The binder, a nanobody, covers a patch of a Spirochaetales nucleotidyltransferase domain protein where two loops meet the neighbouring helices, mixing nonpolar side chains with charged ones. Every structure and binding outcome here comes from computation, not measurement.

Target sequence: MNNIDSIRNELDILTKIIAETIPVEQIYLFGSYAYGIPHKDSDLDLYIVLKDETPIREMEAIEAVGLAIYKKQNHAIDLLVHKKSKFLDRSTGITTIERIVSTKGIKIYG

Starting nanobody: QVQLVETGGGLVQAGGSLRLSCAASGRDVSKYVYAWFRQAPGTEREFVALIFPIGITYYADSVKGRFVISRDNDKNMAYLQMNSLKSEDTAIYYCGAVRPADSDAFPEPSGYAYWGQGTQVTVSS

Numbering runs sequentially along each chain, without an antibody scheme. Each trial mutates the running best and is compared with it.

Trial 1 makes A101S in CDR3, where alanine rests on target A19 and forms a backbone hydrogen bond with target K51. Predicted affinity goes up, and S101 is carried forward. Serine still touches A19 and hydrogen-bonds to the target backbone at A19, I22 and V24. Its small hydroxyl probably satisfies polar groups that a methyl cannot.

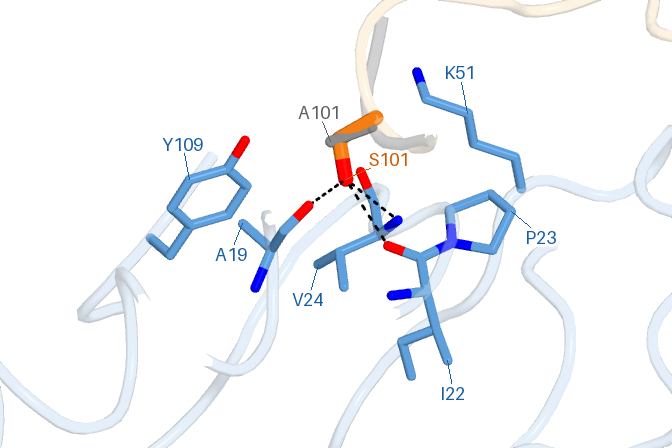
A101S beside target A19, I22, V24 and K51, with the old side chain gray, the new one orange and the target blue. Each close-up shows one of several predicted models, with close polar atoms joined by dashes; a bond that most other predictions lack is treated as absent in the text.

Trial 2 tries Y58L in CDR2, where tyrosine lies against target P55. The mutation probably makes little difference to binding, so Y58 stays. Leucine also reaches P55, suggesting that a ring is not essential, while small gains and losses elsewhere may cancel.

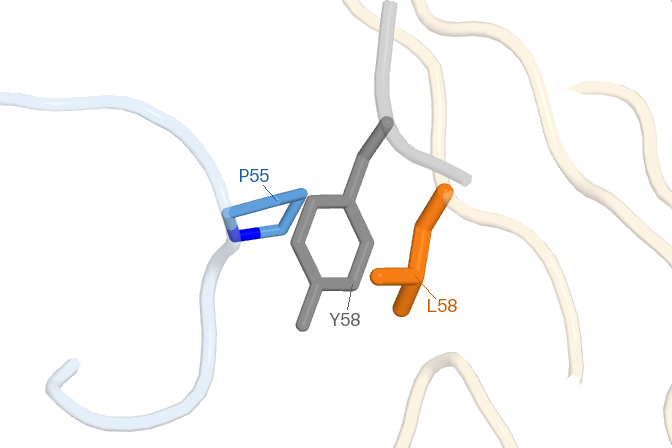
Y58L beside target P55.

Trial 3 combines Y58F with P100R in CDR3. The tyrosine touches target P55, and the proline nestles against target E20, T21, I22 and P23. The computed effect on binding is a large reduction, and both are discarded. The variant has no reliable pose, and this trial alone cannot separate the two mutations.

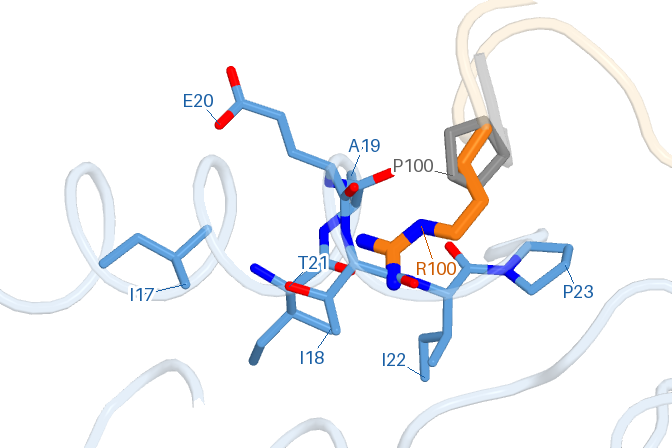
P100R near target E20 to P23, laid onto the earlier design's pose.

Trial 4 tests F106V, replacing a CDR3 ring that contacts target P23, T54 and P55. Predicted affinity falls sharply, so F106 stays. No convincing complex emerges; valine is probably too short to bridge the two target loops.

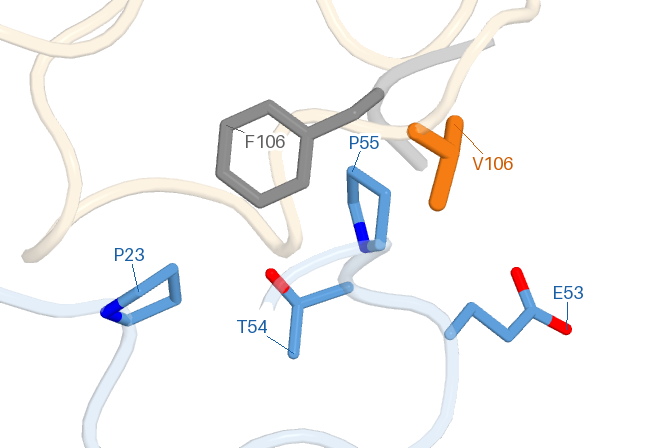
F106V near target P23, T54 and P55.

Trial 5 makes L50W in CDR2, where leucine only grazes target P55. This probably impairs binding severely and is dropped. The binder's placement becomes uncertain, perhaps because the bulky indole crowds its neighbours.

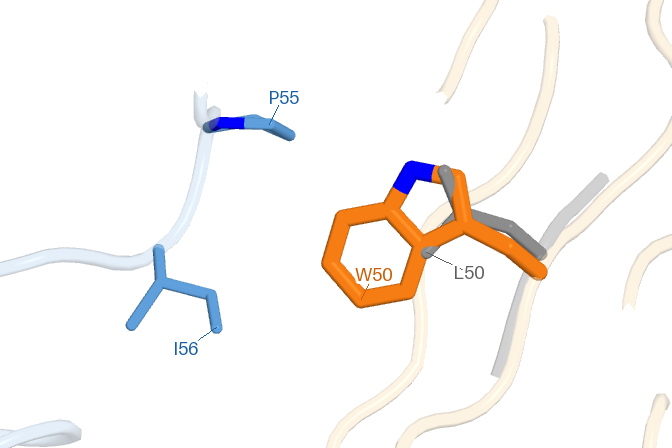
L50W near target P55 and I56.

Trial 6 tries R99K in CDR3, where arginine brushes target E20. The modelled effect on binding is about neutral, and R99 remains. Lysine keeps the charge but makes no consistent target contact, suggesting that the original touch contributes little.

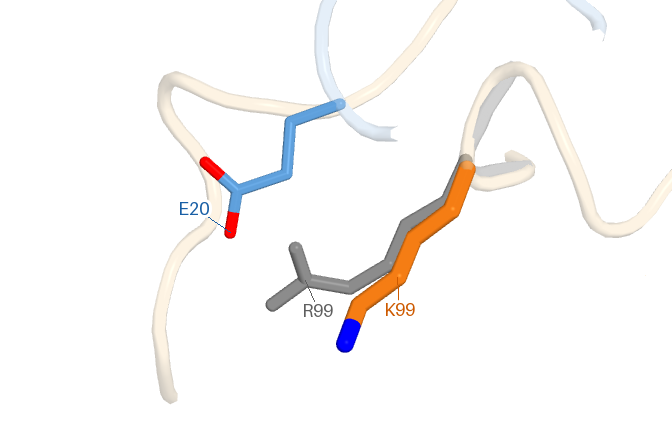
R99K near target E20.

Trial 7 pairs F106S with P107R in CDR3. The phenylalanine sits on target P23, T54 and P55, while the proline has no regular partner on the target. Predicted affinity goes down, and neither is kept. The pose is unresolved. Losing the ring would fit the F106V result, but arginine's share is unknown.

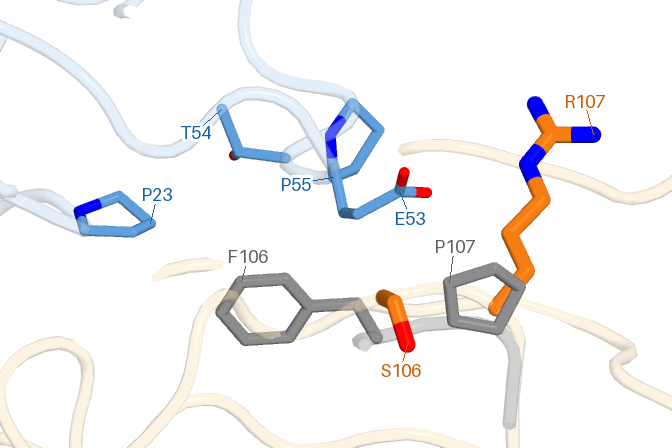
F106S and P107R, with target P23, T54 and P55.

Trial 8 makes F52E in CDR2, where phenylalanine lies against target P23, P55 and I56. This probably weakens binding greatly, so F52 stays. There is no dependable pose, plausibly because a carboxylate would have to shed water to sit among nonpolar side chains.

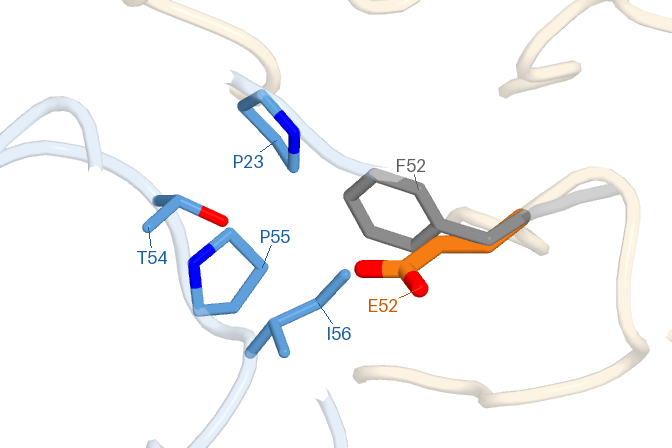
F52E near target P23, P55 and I56, laid onto the earlier design's pose.

Trial 9 tests P100R alone, replacing the proline that fits along target E20 to P23. The computed effect on binding is a large reduction, and P100 is retained. Again the binder cannot be placed with confidence, so this mutation could account for trial 3 by itself. Long, flexible arginine probably loses both proline's close fit and its restraint on the loop.

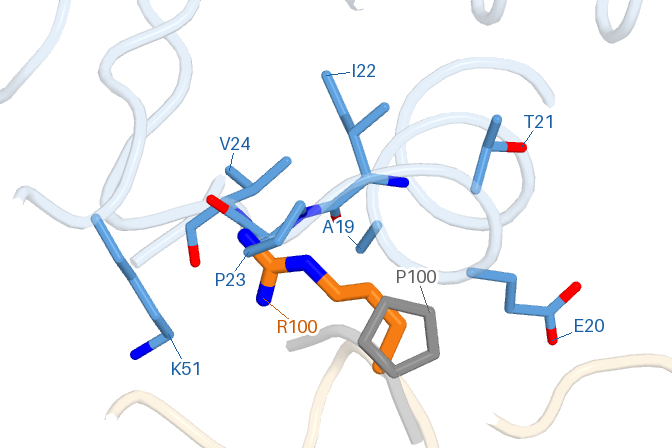
P100R near target E20 to P23, laid onto the earlier design's pose.

Trial 10 makes P107L, at a CDR3 position with no lasting target contact. Predicted affinity rises, and L107 joins S101 in the running best. Leucine makes no stable contact either, so the contacts do not explain the gain; an effect on loop shape is possible.

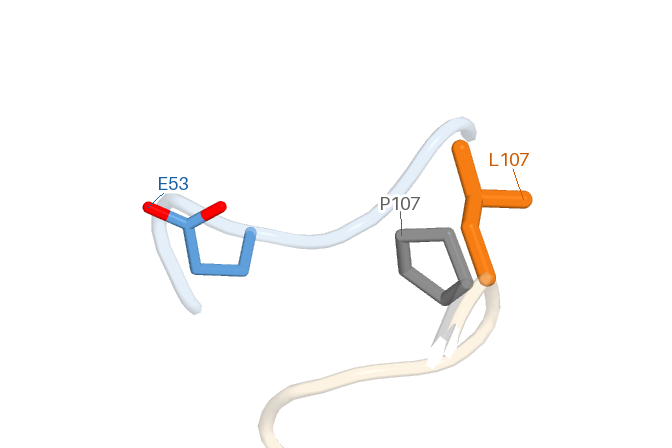
P107L, with target E53.

Trial 11 tries I56Q in the binder's CDR2, where isoleucine meets the target's own I56 and E60. The mutation probably impairs binding and is set aside. Glutamine only skims target E60 and A64, suggesting that a flexible polar chain replaces compact nonpolar packing poorly.

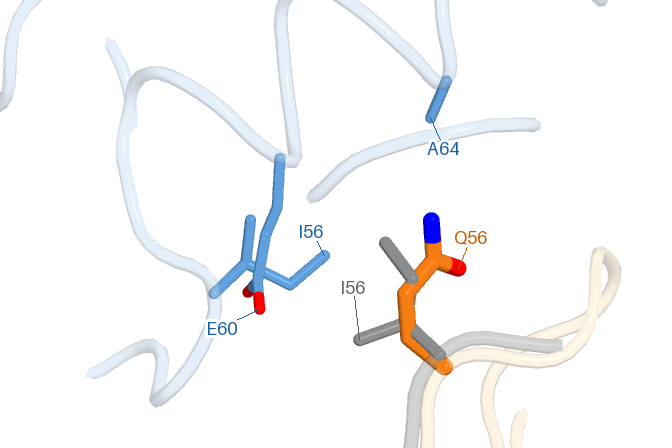
Binder I56Q beside target I56, E60 and A64.

Trial 12 makes L50F, changing the leucine that lightly touches target P55. The modelled effect on binding is a reduction, so L50 stays. Phenylalanine presses on target P55 and I56, but binder Y58 loses its packing on I56 and the hydrogen bonds it makes to both residues' backbone in the running best. As with tryptophan, extra bulk may disturb the surrounding fit.

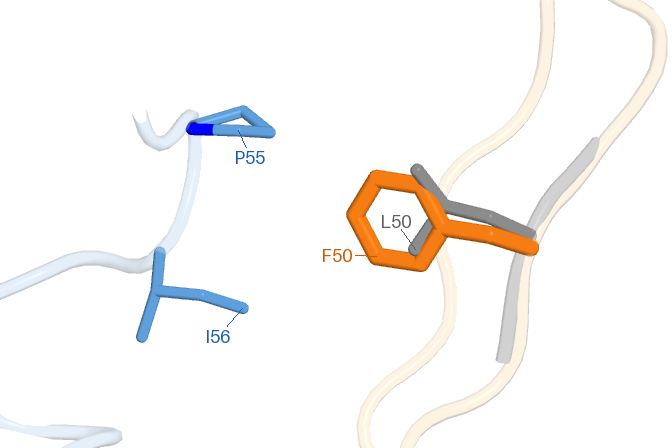
L50F beside target P55 and I56.

Trial 13 tests K31S in CDR1. The lysine lies against target E20 and forms a salt bridge with it, though it is also near the like-charged target K16. Predicted affinity drops, and K31 is kept. Serine hardly reaches E20, so the salt bridge and packing appear to outweigh any repulsion.

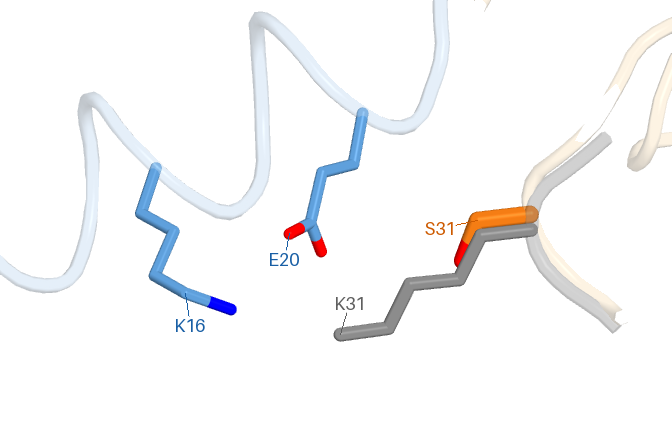
K31S near target K16 and E20.

Trial 14 makes F52Y, adding a hydroxyl to a ring that now rests on target P23. This probably impairs binding severely and is not adopted. Tyrosine contacts target P23, P55 and I56 and hydrogen-bonds to T54, while binder Y58 loses its backbone hydrogen bonds and its packing on target I56. The contacts do not explain so large a drop, but together with F52E it suggests that polar groups fit badly here.

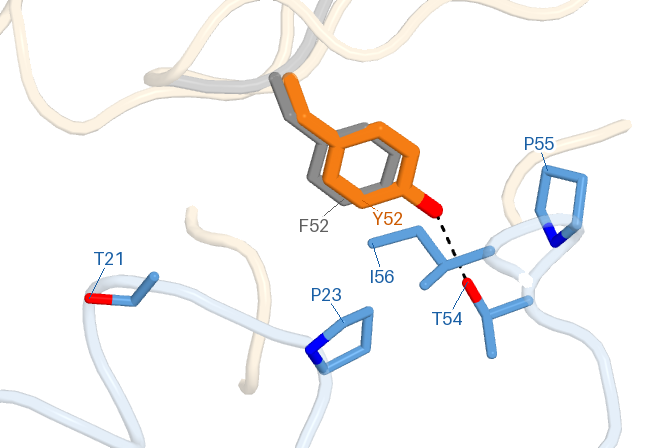
F52Y beside target P23, T54, P55 and I56.

Trial 15 combines F52Y with I56L, changing the binder residues that touch target P23 and target I56 and E60, respectively. The computed effect on binding is a large reduction, and both are dropped. No trustworthy pose is found. F52Y fares similarly alone, so little can be inferred about leucine.

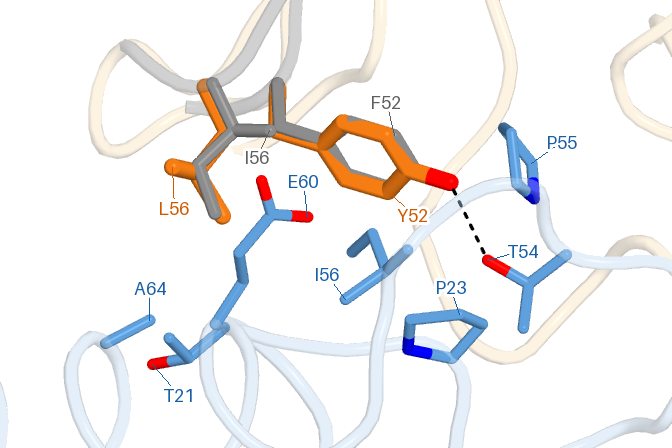
Binder F52Y and I56L near target P23, P55, I56 and E60.

Trial 16 makes D104N in CDR3, where aspartate forms a salt bridge with target K51 but sits near the negative target E25. Predicted affinity goes up, and N104 enters the running best. Asparagine hydrogen-bonds to K51, probably keeping a useful partner while removing the repulsion. Binder L50 settles onto target P55, and Y58 loses the same contacts as in trials 12 and 14, so those seem dispensable.

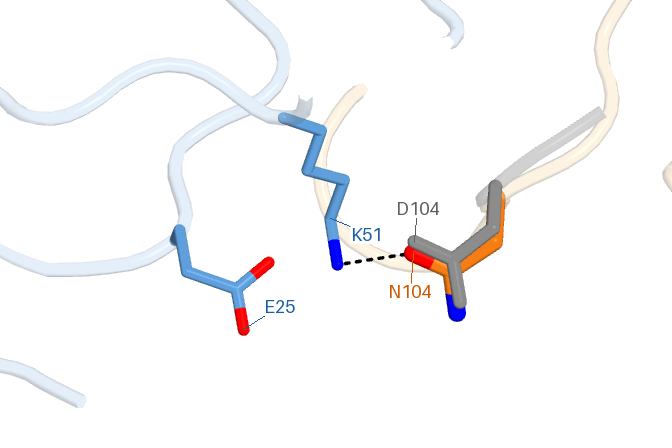
D104N beside target E25 and K51.

Trial 17 tries S101R, replacing the serine that touches target A19 and hydrogen-bonds to the backbone of A19, I22 and V24. This probably weakens binding greatly, so S101 stays. The model yields no credible pose; a niche that takes alanine or serine likely has no room for arginine.

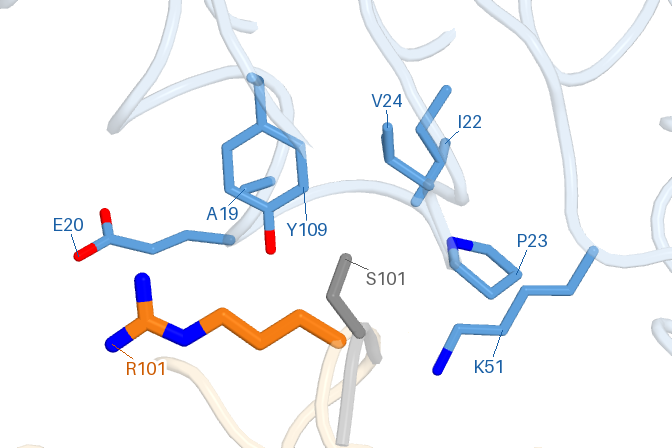
S101R near target A19, I22, V24 and K51.

Trial 18 pairs I54A with I56P in CDR2. Binder I54 contacts target A64 and L67, and binder I56 contacts target I56 and E60. The modelled effect on binding is an improvement, and both are kept. Alanine retains A64, proline retains both partners, and binder S101 and S103 gain backbone hydrogen bonds to target K51. A trimmer, stiffer CDR2 may seat the binder better, though neither mutation can be credited alone.

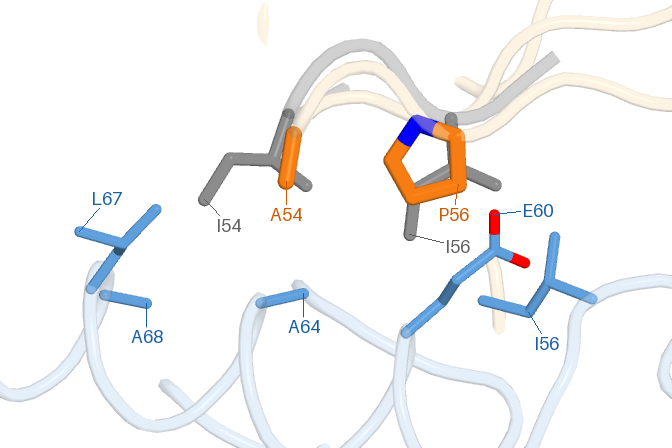
Binder I54A and I56P beside target I56, E60, A64 and L67.

The best design overall carries I54A, I56P, A101S, D104N and P107L. It has a confidently modelled interface and is predicted to bind far better than the starting nanobody.

Final sequence: QVQLVETGGGLVQAGGSLRLSCAASGRDVSKYVYAWFRQAPGTEREFVALIFPAGPTYYADSVKGRFVISRDNDKNMAYLQMNSLKSEDTAIYYCGAVRPSDSNAFLEPSGYAYWGQGTQVTVSS

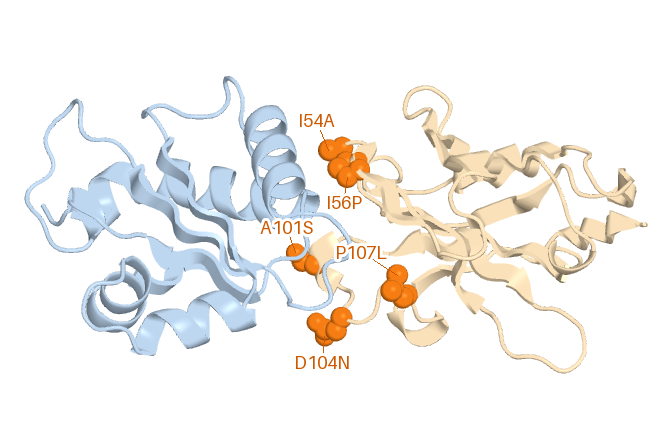
The final complex, with the target pale blue, the binder pale orange and the side chains that differ from the start as orange spheres.

For this target, the predictions favor a nonpolar centre: binder F52 and F106 against target P23 and P55, with binder P100 along target E20 to P23. Around it, they favor a small hydrogen-bonding serine at binder position 101 for the exposed target backbone, a positive side chain at 31 for target E20, and a neutral amide at 104 near target K51 and E25. Compact nonpolar residues suit binder positions 54 and 56, at least as the alanine and proline pair. Leucine is preferred to proline at 107 for unclear reasons, while 58 and 99 each tolerate a substitution.

The predictions argue against aromatic bulk at binder position 50, polar groups at 52, glutamine at 56, arginine at 100 or 101, and a small side chain at 106. Extra contacts alone are a poor guide, as L50F and F52Y both add some yet lower predicted affinity.